# Designing a minibinder for a DUF4326 domain protein

The target is a DUF4326 domain-containing protein from Actinomycetes.

Target sequence: MTYTPKRVQRRREKGWKMPLCGCGCGKPARYVGRPTRWGNPAIIGQHMPYQSHARGDKARPTIRDAAQAVEWYTGWLNGVVRLDYDPTLYRVPPSIGRIRAELGGHDLACYCPPDQPCHADVLLALANPEDGQQ

Starting binder: SEREYVRAMFARAERYKTEVRAEYEIDLEFVGDDDEEEKARTKAMYQQEFANYIEDVVEELLRAGADAKYADEIRRRFPRLI

Computed backbone of the complex, before any changes:
Amino acid sequence: MTYTPKRVQRRREKGWKMPLCGCGCGKPARYVGRPTRWGNPAIIGQHMPYQSHARGDKARPTIRDAAQAVEWYTGWLNGVVRLDYDPTLYRVPPSIGRIRAELGGHDLACYCPPDQPCHADVLLALANPEDGQQ
Amino acid sequence: SEREYVRAMFARAERYKTEVRAEYEIDLEFVGDDDEEEKARTKAMYQQEFANYIEDVVEELLRAGADAKYADEIRRRFPRLI
């Protein structure tokens, strides 16, 4: 019987504590928001993260909503979208191997409302692949 | 140049340190006033995230071909968050 990890909403409220992970390990759900290495650099209402040398508003559109932020995050983690990248401004994304090794089997927490797309959903899928995926 | 690249990477590490300290201080405000175990857990989490970031910077420096002495320098400059 395999536990299926879930997303947990972290709340900014005095005395609030992270619930224990549903896996039964005795540890709290794992926070994956900024400033952790798992955080999504794409922020709603801000320009898409690009290196400072990529110029013009067309090269850096504003992120409109949560779905677009998550789409950017997915591309960033998978390397599918080639962007001009300035290594002096932006951290390298975590590898898929590290995501699996460190987040696999654990509930993941972020501030995102439960009815909105969240980068934690991407991490859950990557960290807990279905049968036969390597 | 190597010197300009390294200087910019040190600046990136310093900016991150400032950001992480601010987030730590904000989160600490929401821990119960008498919950020393949770305060310690919060501090440990942010210290670990800072250490992780510094190691990522070191890895990036070395992968870019920078002299290994700069990896030593960045670790020495950023030994801990607090």

Every structure and binding outcome here is a prediction from a modeled interface, not a measurement.

## Around the target's Pro35 and Arg37

What happens when the binder takes on Tyr16His and Glu49Trp? Predicted binding is improved, and this candidate becomes the running best. In the first helix, His16 keeps tyrosine's hydrogen bond to the backbone of target Pro35. In the second, Trp49 gives up glutamate's bond to the target's Arg37 backbone but extends its packing from Thr36 to Tyr31 and Pro35. A broad ring plausibly suits that patch, though either mutation could contribute.

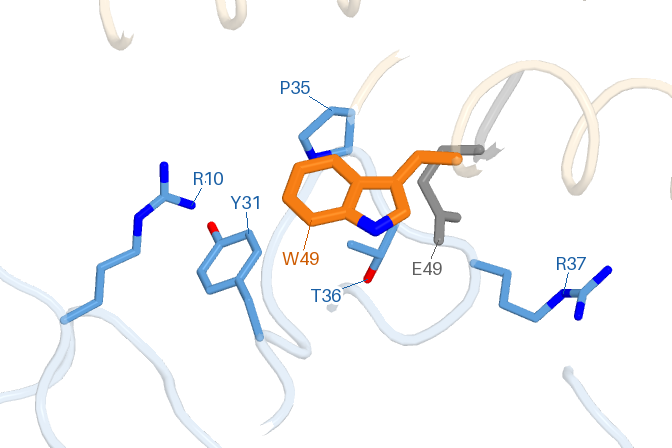
Glu49Trp beside target Tyr31, Pro35 and Thr36, with the old side chain gray, the new one orange and target residues blue. In every panel, a dashed line is a polar contact in that particular model; the text counts only contacts that most of the models share.

Can Ala11Glu, Val20Leu and Asn52Asp build on that? No, predicted binding is reduced. Binder Glu11 has no steady partner, while Leu20 and Asp52 keep their predecessors' contacts with target Pro35 and Arg37. Elsewhere, binder Glu23 and Tyr46 lose their packing on Pro35, and Tyr53 leaves target Arg91, suggesting a looser fit.

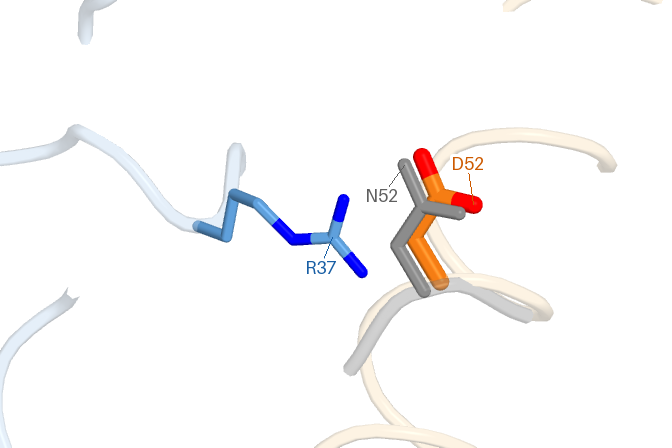
Asn52Asp beside target Arg37.

How do Arg21Leu and Asn52Pro fare? Predicted binding is sharply reduced, and the model cannot place the binder reliably. Binder Arg21 has no steady contact to lose, but Asn52 rests against target Arg37. Proline lacks a backbone amide hydrogen and may distort the second helix there.

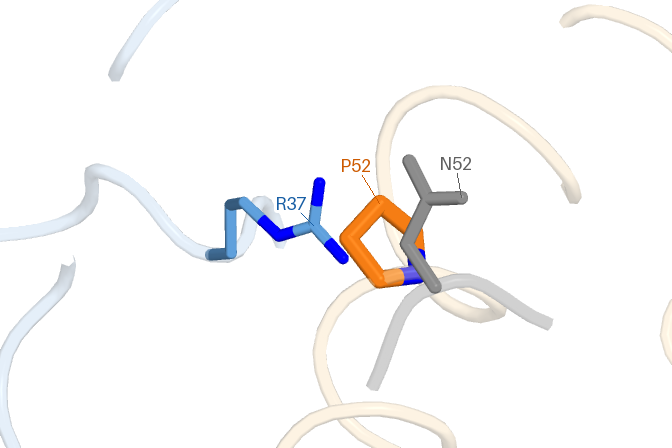
Asn52Pro overlaid on the earlier pose, beside target Arg37.

What about Arg12His, Glu38Leu and Asp56Lys? Predicted binding is greatly reduced, with no dependable arrangement of the chains. In the running best, binder Arg12 contacts target Tyr90 and Arg91, Glu38 grazes target Lys17, and Asp56 forms a salt bridge with target Arg37. Lysine at 56 could turn that attraction into repulsion.

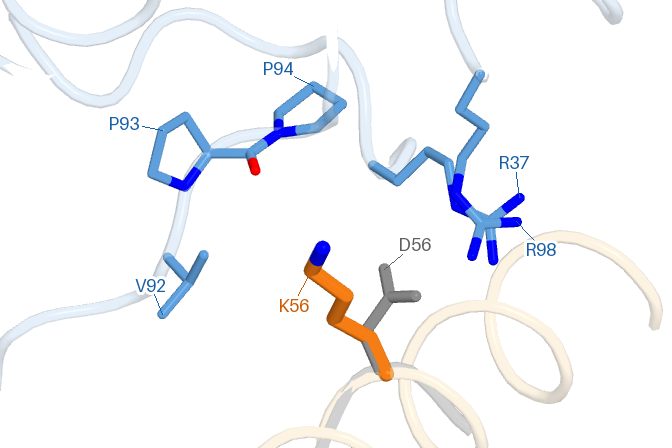
Asp56Lys overlaid on the earlier pose, near target Arg37 and Arg98.

## The target's Arg10 to Lys17 loop and its neighbors

Does pairing Glu23Asn with Asn52Pro help? It leaves predicted binding reduced. Binder Asn23 trades a salt bridge with target Arg12 for a hydrogen bond, and Pro52 keeps a backbone bond to target Arg37 but loses the packing. Binder Phe30, Val31 and Asp33 also lose bonds to target Lys14 and Gly15, which new contact between Glu38 and target Lys17 apparently cannot offset.

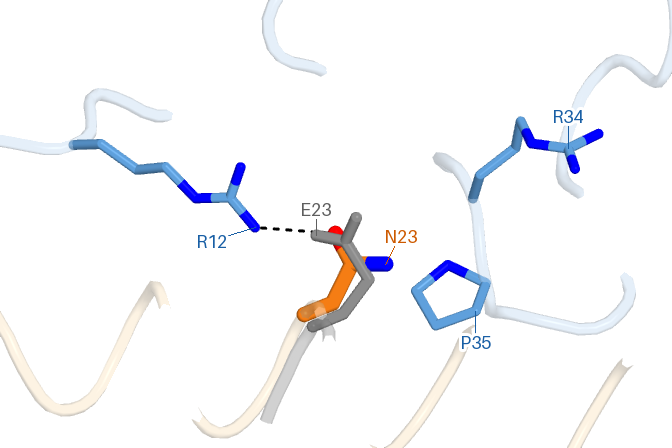
Glu23Asn near target Arg12, Arg34 and Pro35.

And if Glu23Asn comes with Gly32Asp instead? Predicted binding is essentially unchanged, so the running best stays. Binder Asn23 again hydrogen-bonds to target Arg12, Asp32 only brushes target Lys14 and Gly15, and Asp27 gains a bond to target Tyr111. A neutral polar residue seems tolerable at 23, pointing toward proline as the previous candidate's problem.

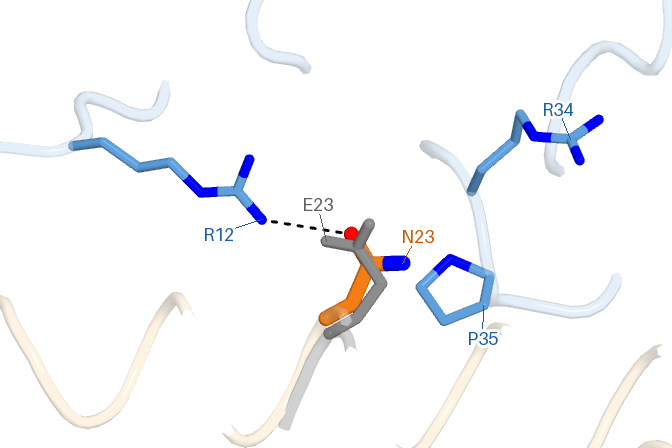
Glu23Asn with target Arg12, Arg34 and Pro35 around it.

What follows from Glu29Ala, Glu38Ala and Glu60Gln? The result is much reduced predicted binding. Binder Ala29 loses the backbone bond to target Lys14, Ala38 drifts from target Lys17, and Gln60 shifts its hydrogen bond from target Val92 to Tyr90. Binder Phe30, Val31 and Asp33 lose their bonds to the target loop too. Removing negative charge may weaken attraction to this basic surface.

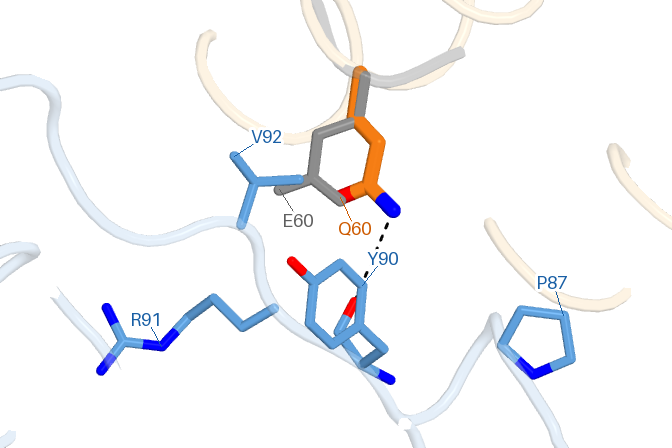
Glu60Gln near target Tyr90, Arg91 and Val92.

Do Arg15Met, His16Trp and Asp27Glu make a difference? Predicted binding is about unchanged, and none is kept. Binder Met15 loses a faint contact with target Leu89. Trp16 packs on target Arg91 instead of Pro35, while binder Tyr53 moves the opposite way, perhaps compensating. Glu27 retains the salt bridge to target Arg10, though not to Arg12.

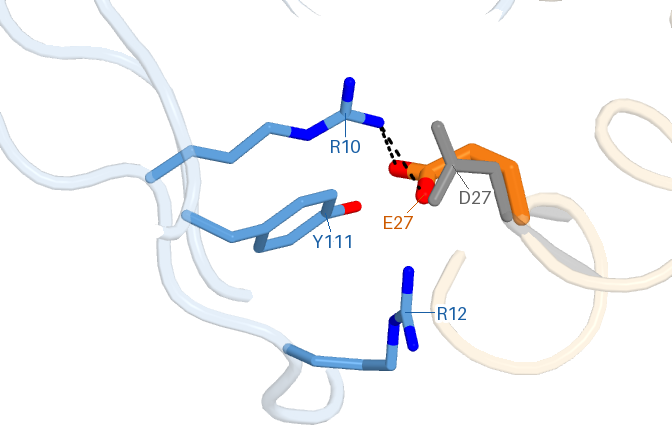
Asp27Glu near target Arg10, Arg12 and Tyr111.

Where do Asp27Arg, Asn52Ala and Asp56Glu lead? Predicted binding is heavily reduced, and no convincing complex emerges. Binder Asp27 normally bridges target Arg10 and Arg12, so arginine there would crowd like charges together. The other mutations alter side chains facing target Arg37 and may share responsibility.

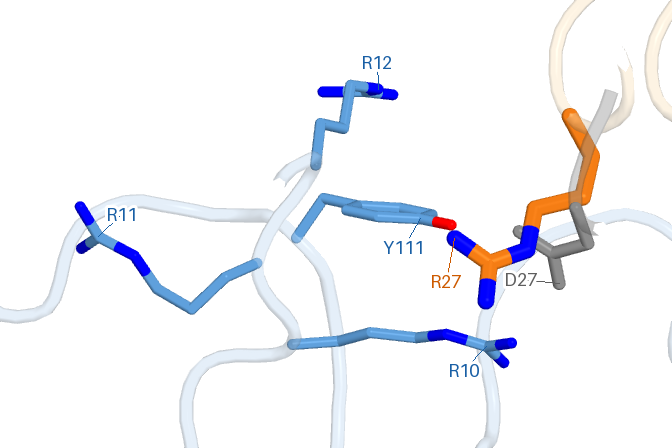
Asp27Arg near target Arg10, Arg12 and Tyr111.

How does Met45Glu do alongside Asn52Pro? This pair shows reduced predicted binding. Binder Glu45 gains a salt bridge to target Arg10, where methionine has no steady partner. However, Pro52 again stops packing on target Arg37, and binder residues 29 to 31 lose their backbone bonds to target Lys14 and Gly15. Every proline candidate so far has lost ground.

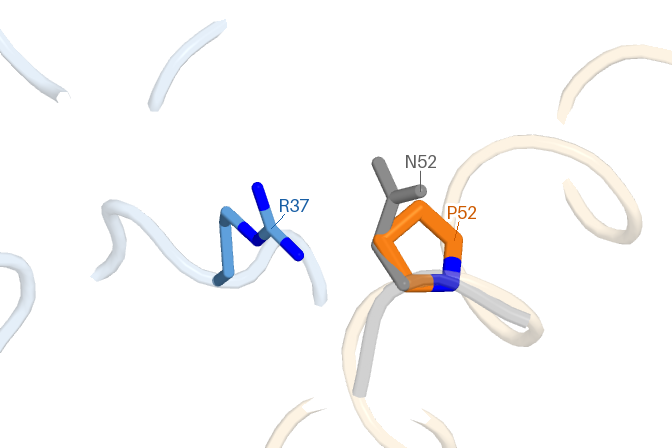
Asn52Pro next to target Arg37.

What do Glu19Lys, Asp27Leu and Phe30Ala bring? Predicted binding is strongly reduced, and the binder's position becomes uncertain. The mutations remove binder Glu19's salt bridge with target Arg34, Asp27's bridges with target Arg10 and Arg12, and the ring that lies across target Arg12, Glu13 and Lys14. Any of these losses could matter.

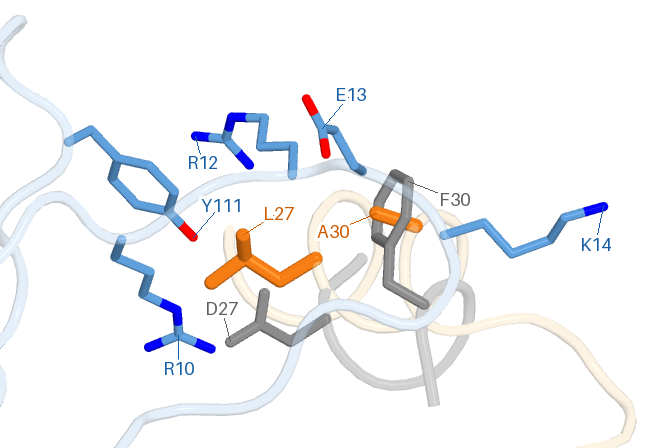
Phe30Ala and Asp27Leu near target Arg10, Arg12, Glu13 and Lys14.

What is the effect of Asp27Lys with Asp35Arg? Predicted binding is drastically reduced, leaving no trustworthy pose. Both binder aspartates pair with positive target residues, Asp27 with Arg10 and Arg12, and Asp35 in the connecting loop with Lys17. Reversing their charges probably causes repulsion.

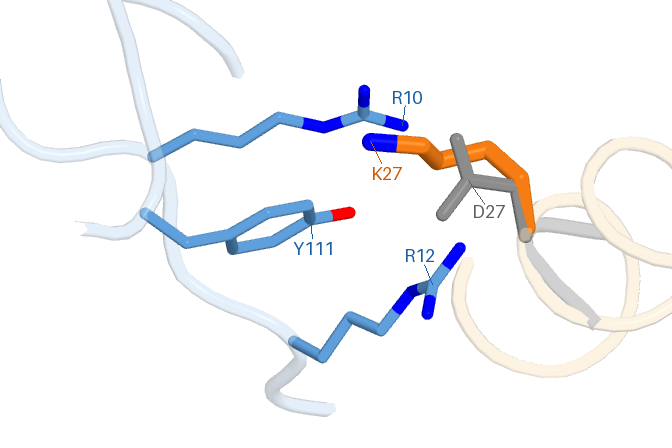
Asp27Lys overlaid on the earlier pose, near target Arg10 and Arg12.

## The binder's second helix

Could Trp49Phe and Asn52Asp refine the fit? Predicted binding is reduced. Binder Phe49 still packs on target Tyr31, Pro35 and Thr36, and Asp52 even adds a salt bridge to target Arg37. The smaller ring may cover less surface. As in the earlier Asp52 candidate, binder Tyr53 also leaves target Arg91, so the aspartate could carry its own cost.

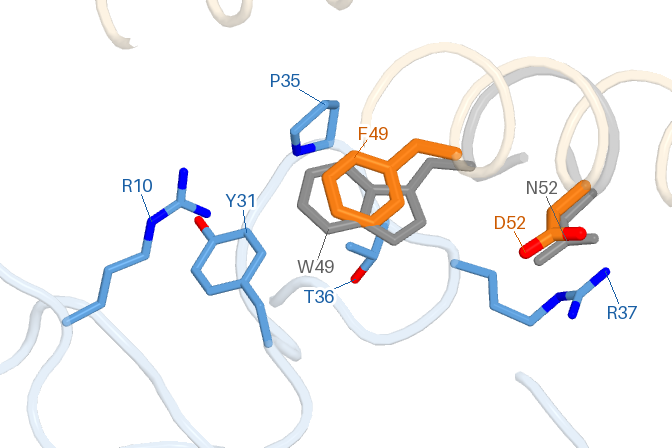
Trp49Phe and Asn52Asp near target Tyr31, Pro35, Thr36 and Arg37.

What comes of Thr18Gln, Met45Glu and Tyr46His? Predicted binding is improved, and all three pass into the new running best. The contacts explain little: none of the new residues has a steady target partner, and His46 loses tyrosine's packing on target Pro35. Binder Glu38 does settle against target Lys17. Added negative charge may help, but no mutation can be singled out.

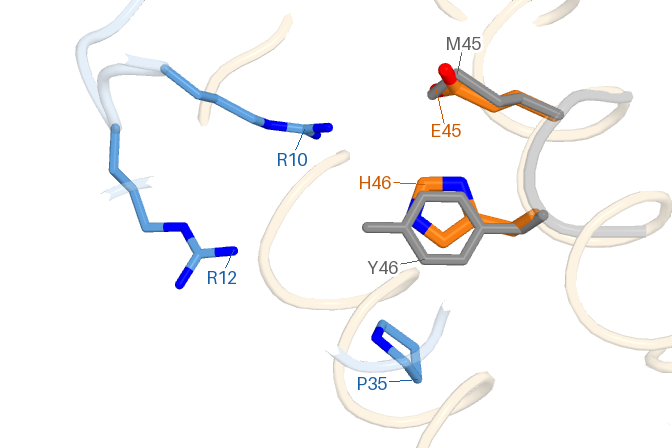
Tyr46His and Met45Glu near target Arg10, Arg12 and Pro35.

## The binder's first helix and connecting loop

How does the running best respond to Glu23Ile and Val31Trp? Its predicted binding is greatly reduced. Binder Ile23 still packs on target Pro35 but, unlike glutamate or asparagine, cannot bond to target Arg12. Trp31 loses valine's backbone bond to target Lys14 and only skims nearby residues. Binder Glu29 and Phe30 also slip from Lys14, suggesting the bulky ring unsettles this stretch.

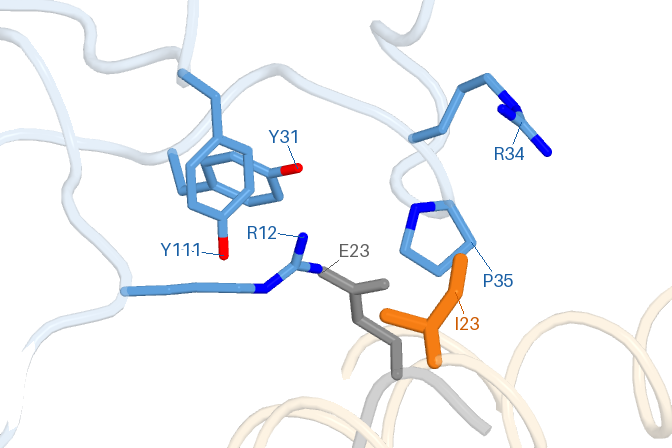
Glu23Ile near target Arg12, Arg34 and Pro35.

What if Glu19Arg joins Glu23Lys? Predicted binding is sharply reduced, without a credible docking. Binder Glu19 and Glu23 both rest on target Pro35 while pairing with target Arg34 and Arg12, respectively. Positive replacements would be expected to repel those arginines.

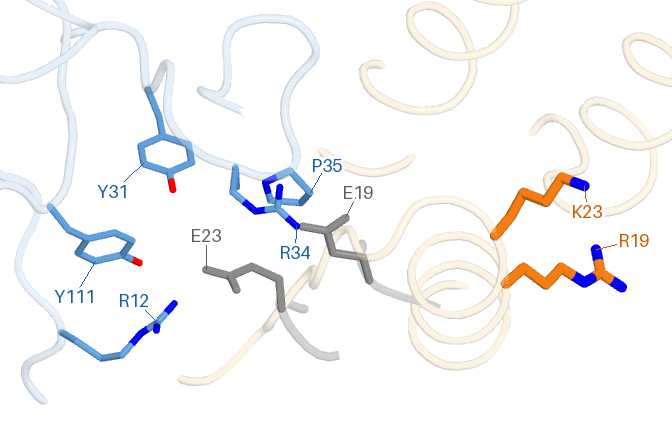
Glu23Lys and Glu19Arg overlaid on the earlier pose, near target Arg12, Arg34 and Pro35.

How do Val20Leu and Asp33Tyr turn out? They give severely reduced predicted binding and no settled placement. Tyrosine cannot replace binder Asp33's salt bridge with target Lys14. Leu20 kept its contact with target Pro35 in an earlier, also weaker candidate, so position 33 is the likelier cause of the lost pose, though leucine may contribute.

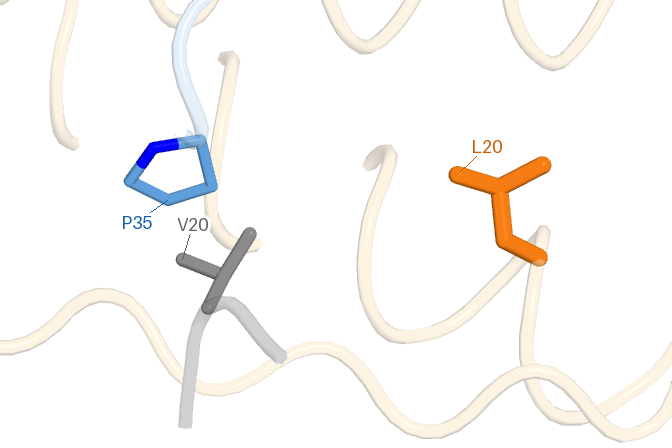
Val20Leu overlaid on the earlier pose, beside target Pro35.

## Around the target's Val92

What results from Asp27His, Val31Ala and Glu60Thr? Predicted binding is much reduced. Binder Thr60 adds packing on target Arg91 and a bond to the backbone of Val92. But His27 swaps its salt bridges for hydrogen bonds to target Arg10 and Tyr111, and Ala31 loses hold of target Lys14. Those losses seem to outweigh the gains, consistent with every other non-acidic residue tried at 27.

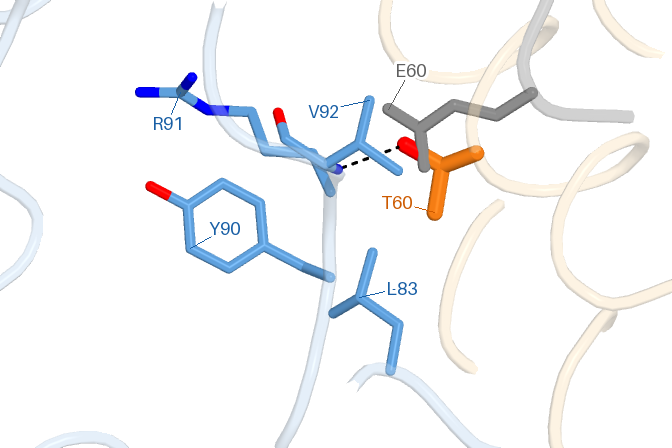
Glu60Thr near target Tyr90, Arg91 and Val92.

Do Glu60Asp and Arg63Asp shift the balance? Predicted binding is effectively unchanged, and neither is adopted. Binder Asp60 packs on target Val92 as glutamate does, and Asp63 gives up only a glancing contact with it. Extra negative charge seems to offer little at this edge.

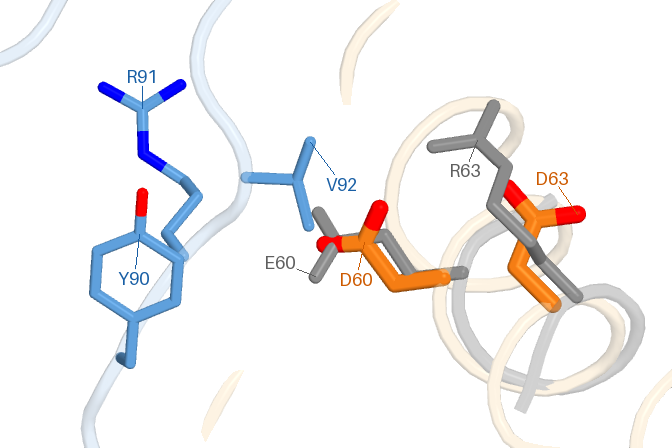
Glu60Asp and Arg63Asp near target Tyr90, Arg91 and Val92.

## What this target wants

The best design overall carries Tyr16His, Thr18Gln, Met45Glu, Tyr46His and Glu49Trp. Its predicted binding is greatly improved over the start, with a confidently modeled interface.

Final binder: SEREYVRAMFARAERHKQEVRAEYEIDLEFVGDDDEEEKARTKAEHQQWFANYIEDVVEELLRAGADAKYADEIRRRFPRLI

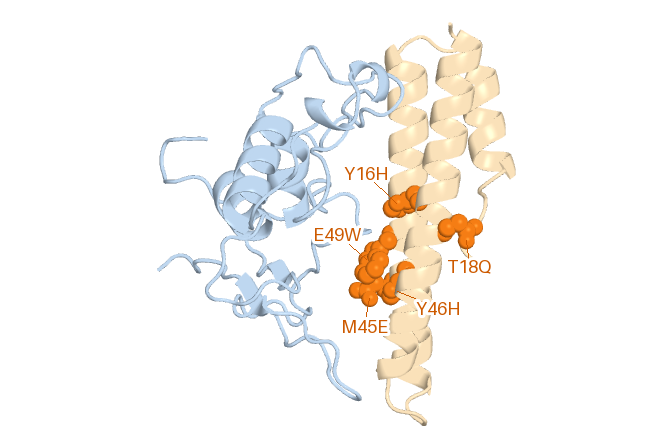
The final complex, with the target pale blue, the binder pale orange and side chains that differ from the start as orange spheres.

Since mutations came in groups, individual roles are inferred. The predictions favor acidic binder residues opposite the target's positive ones: Glu19 facing Arg34, Glu23 facing Arg12, Asp27 facing Arg10 and Arg12, Asp33 facing Lys14, Asp35 facing Lys17, and Asp56 and Glu59 reaching Arg98, with Asp56 also bridging Arg37. Glutamate appears acceptable at 27, as does asparagine at 23.

They also favor close packing around target Pro35, with binder His16, Val20 and a large aromatic at 49, preferably tryptophan. Binder Phe30 and its neighbors should keep their backbone bonds to target Lys14 and Gly15, while Asn52 and Tyr53 rest on target Arg37 and Arg91.

In these models, the things to avoid are positive charges at the binder's acidic contact positions, non-acidic residues at 27, proline or aspartate at 52, and changes that pull binder residues 29 to 33 away from target Lys14.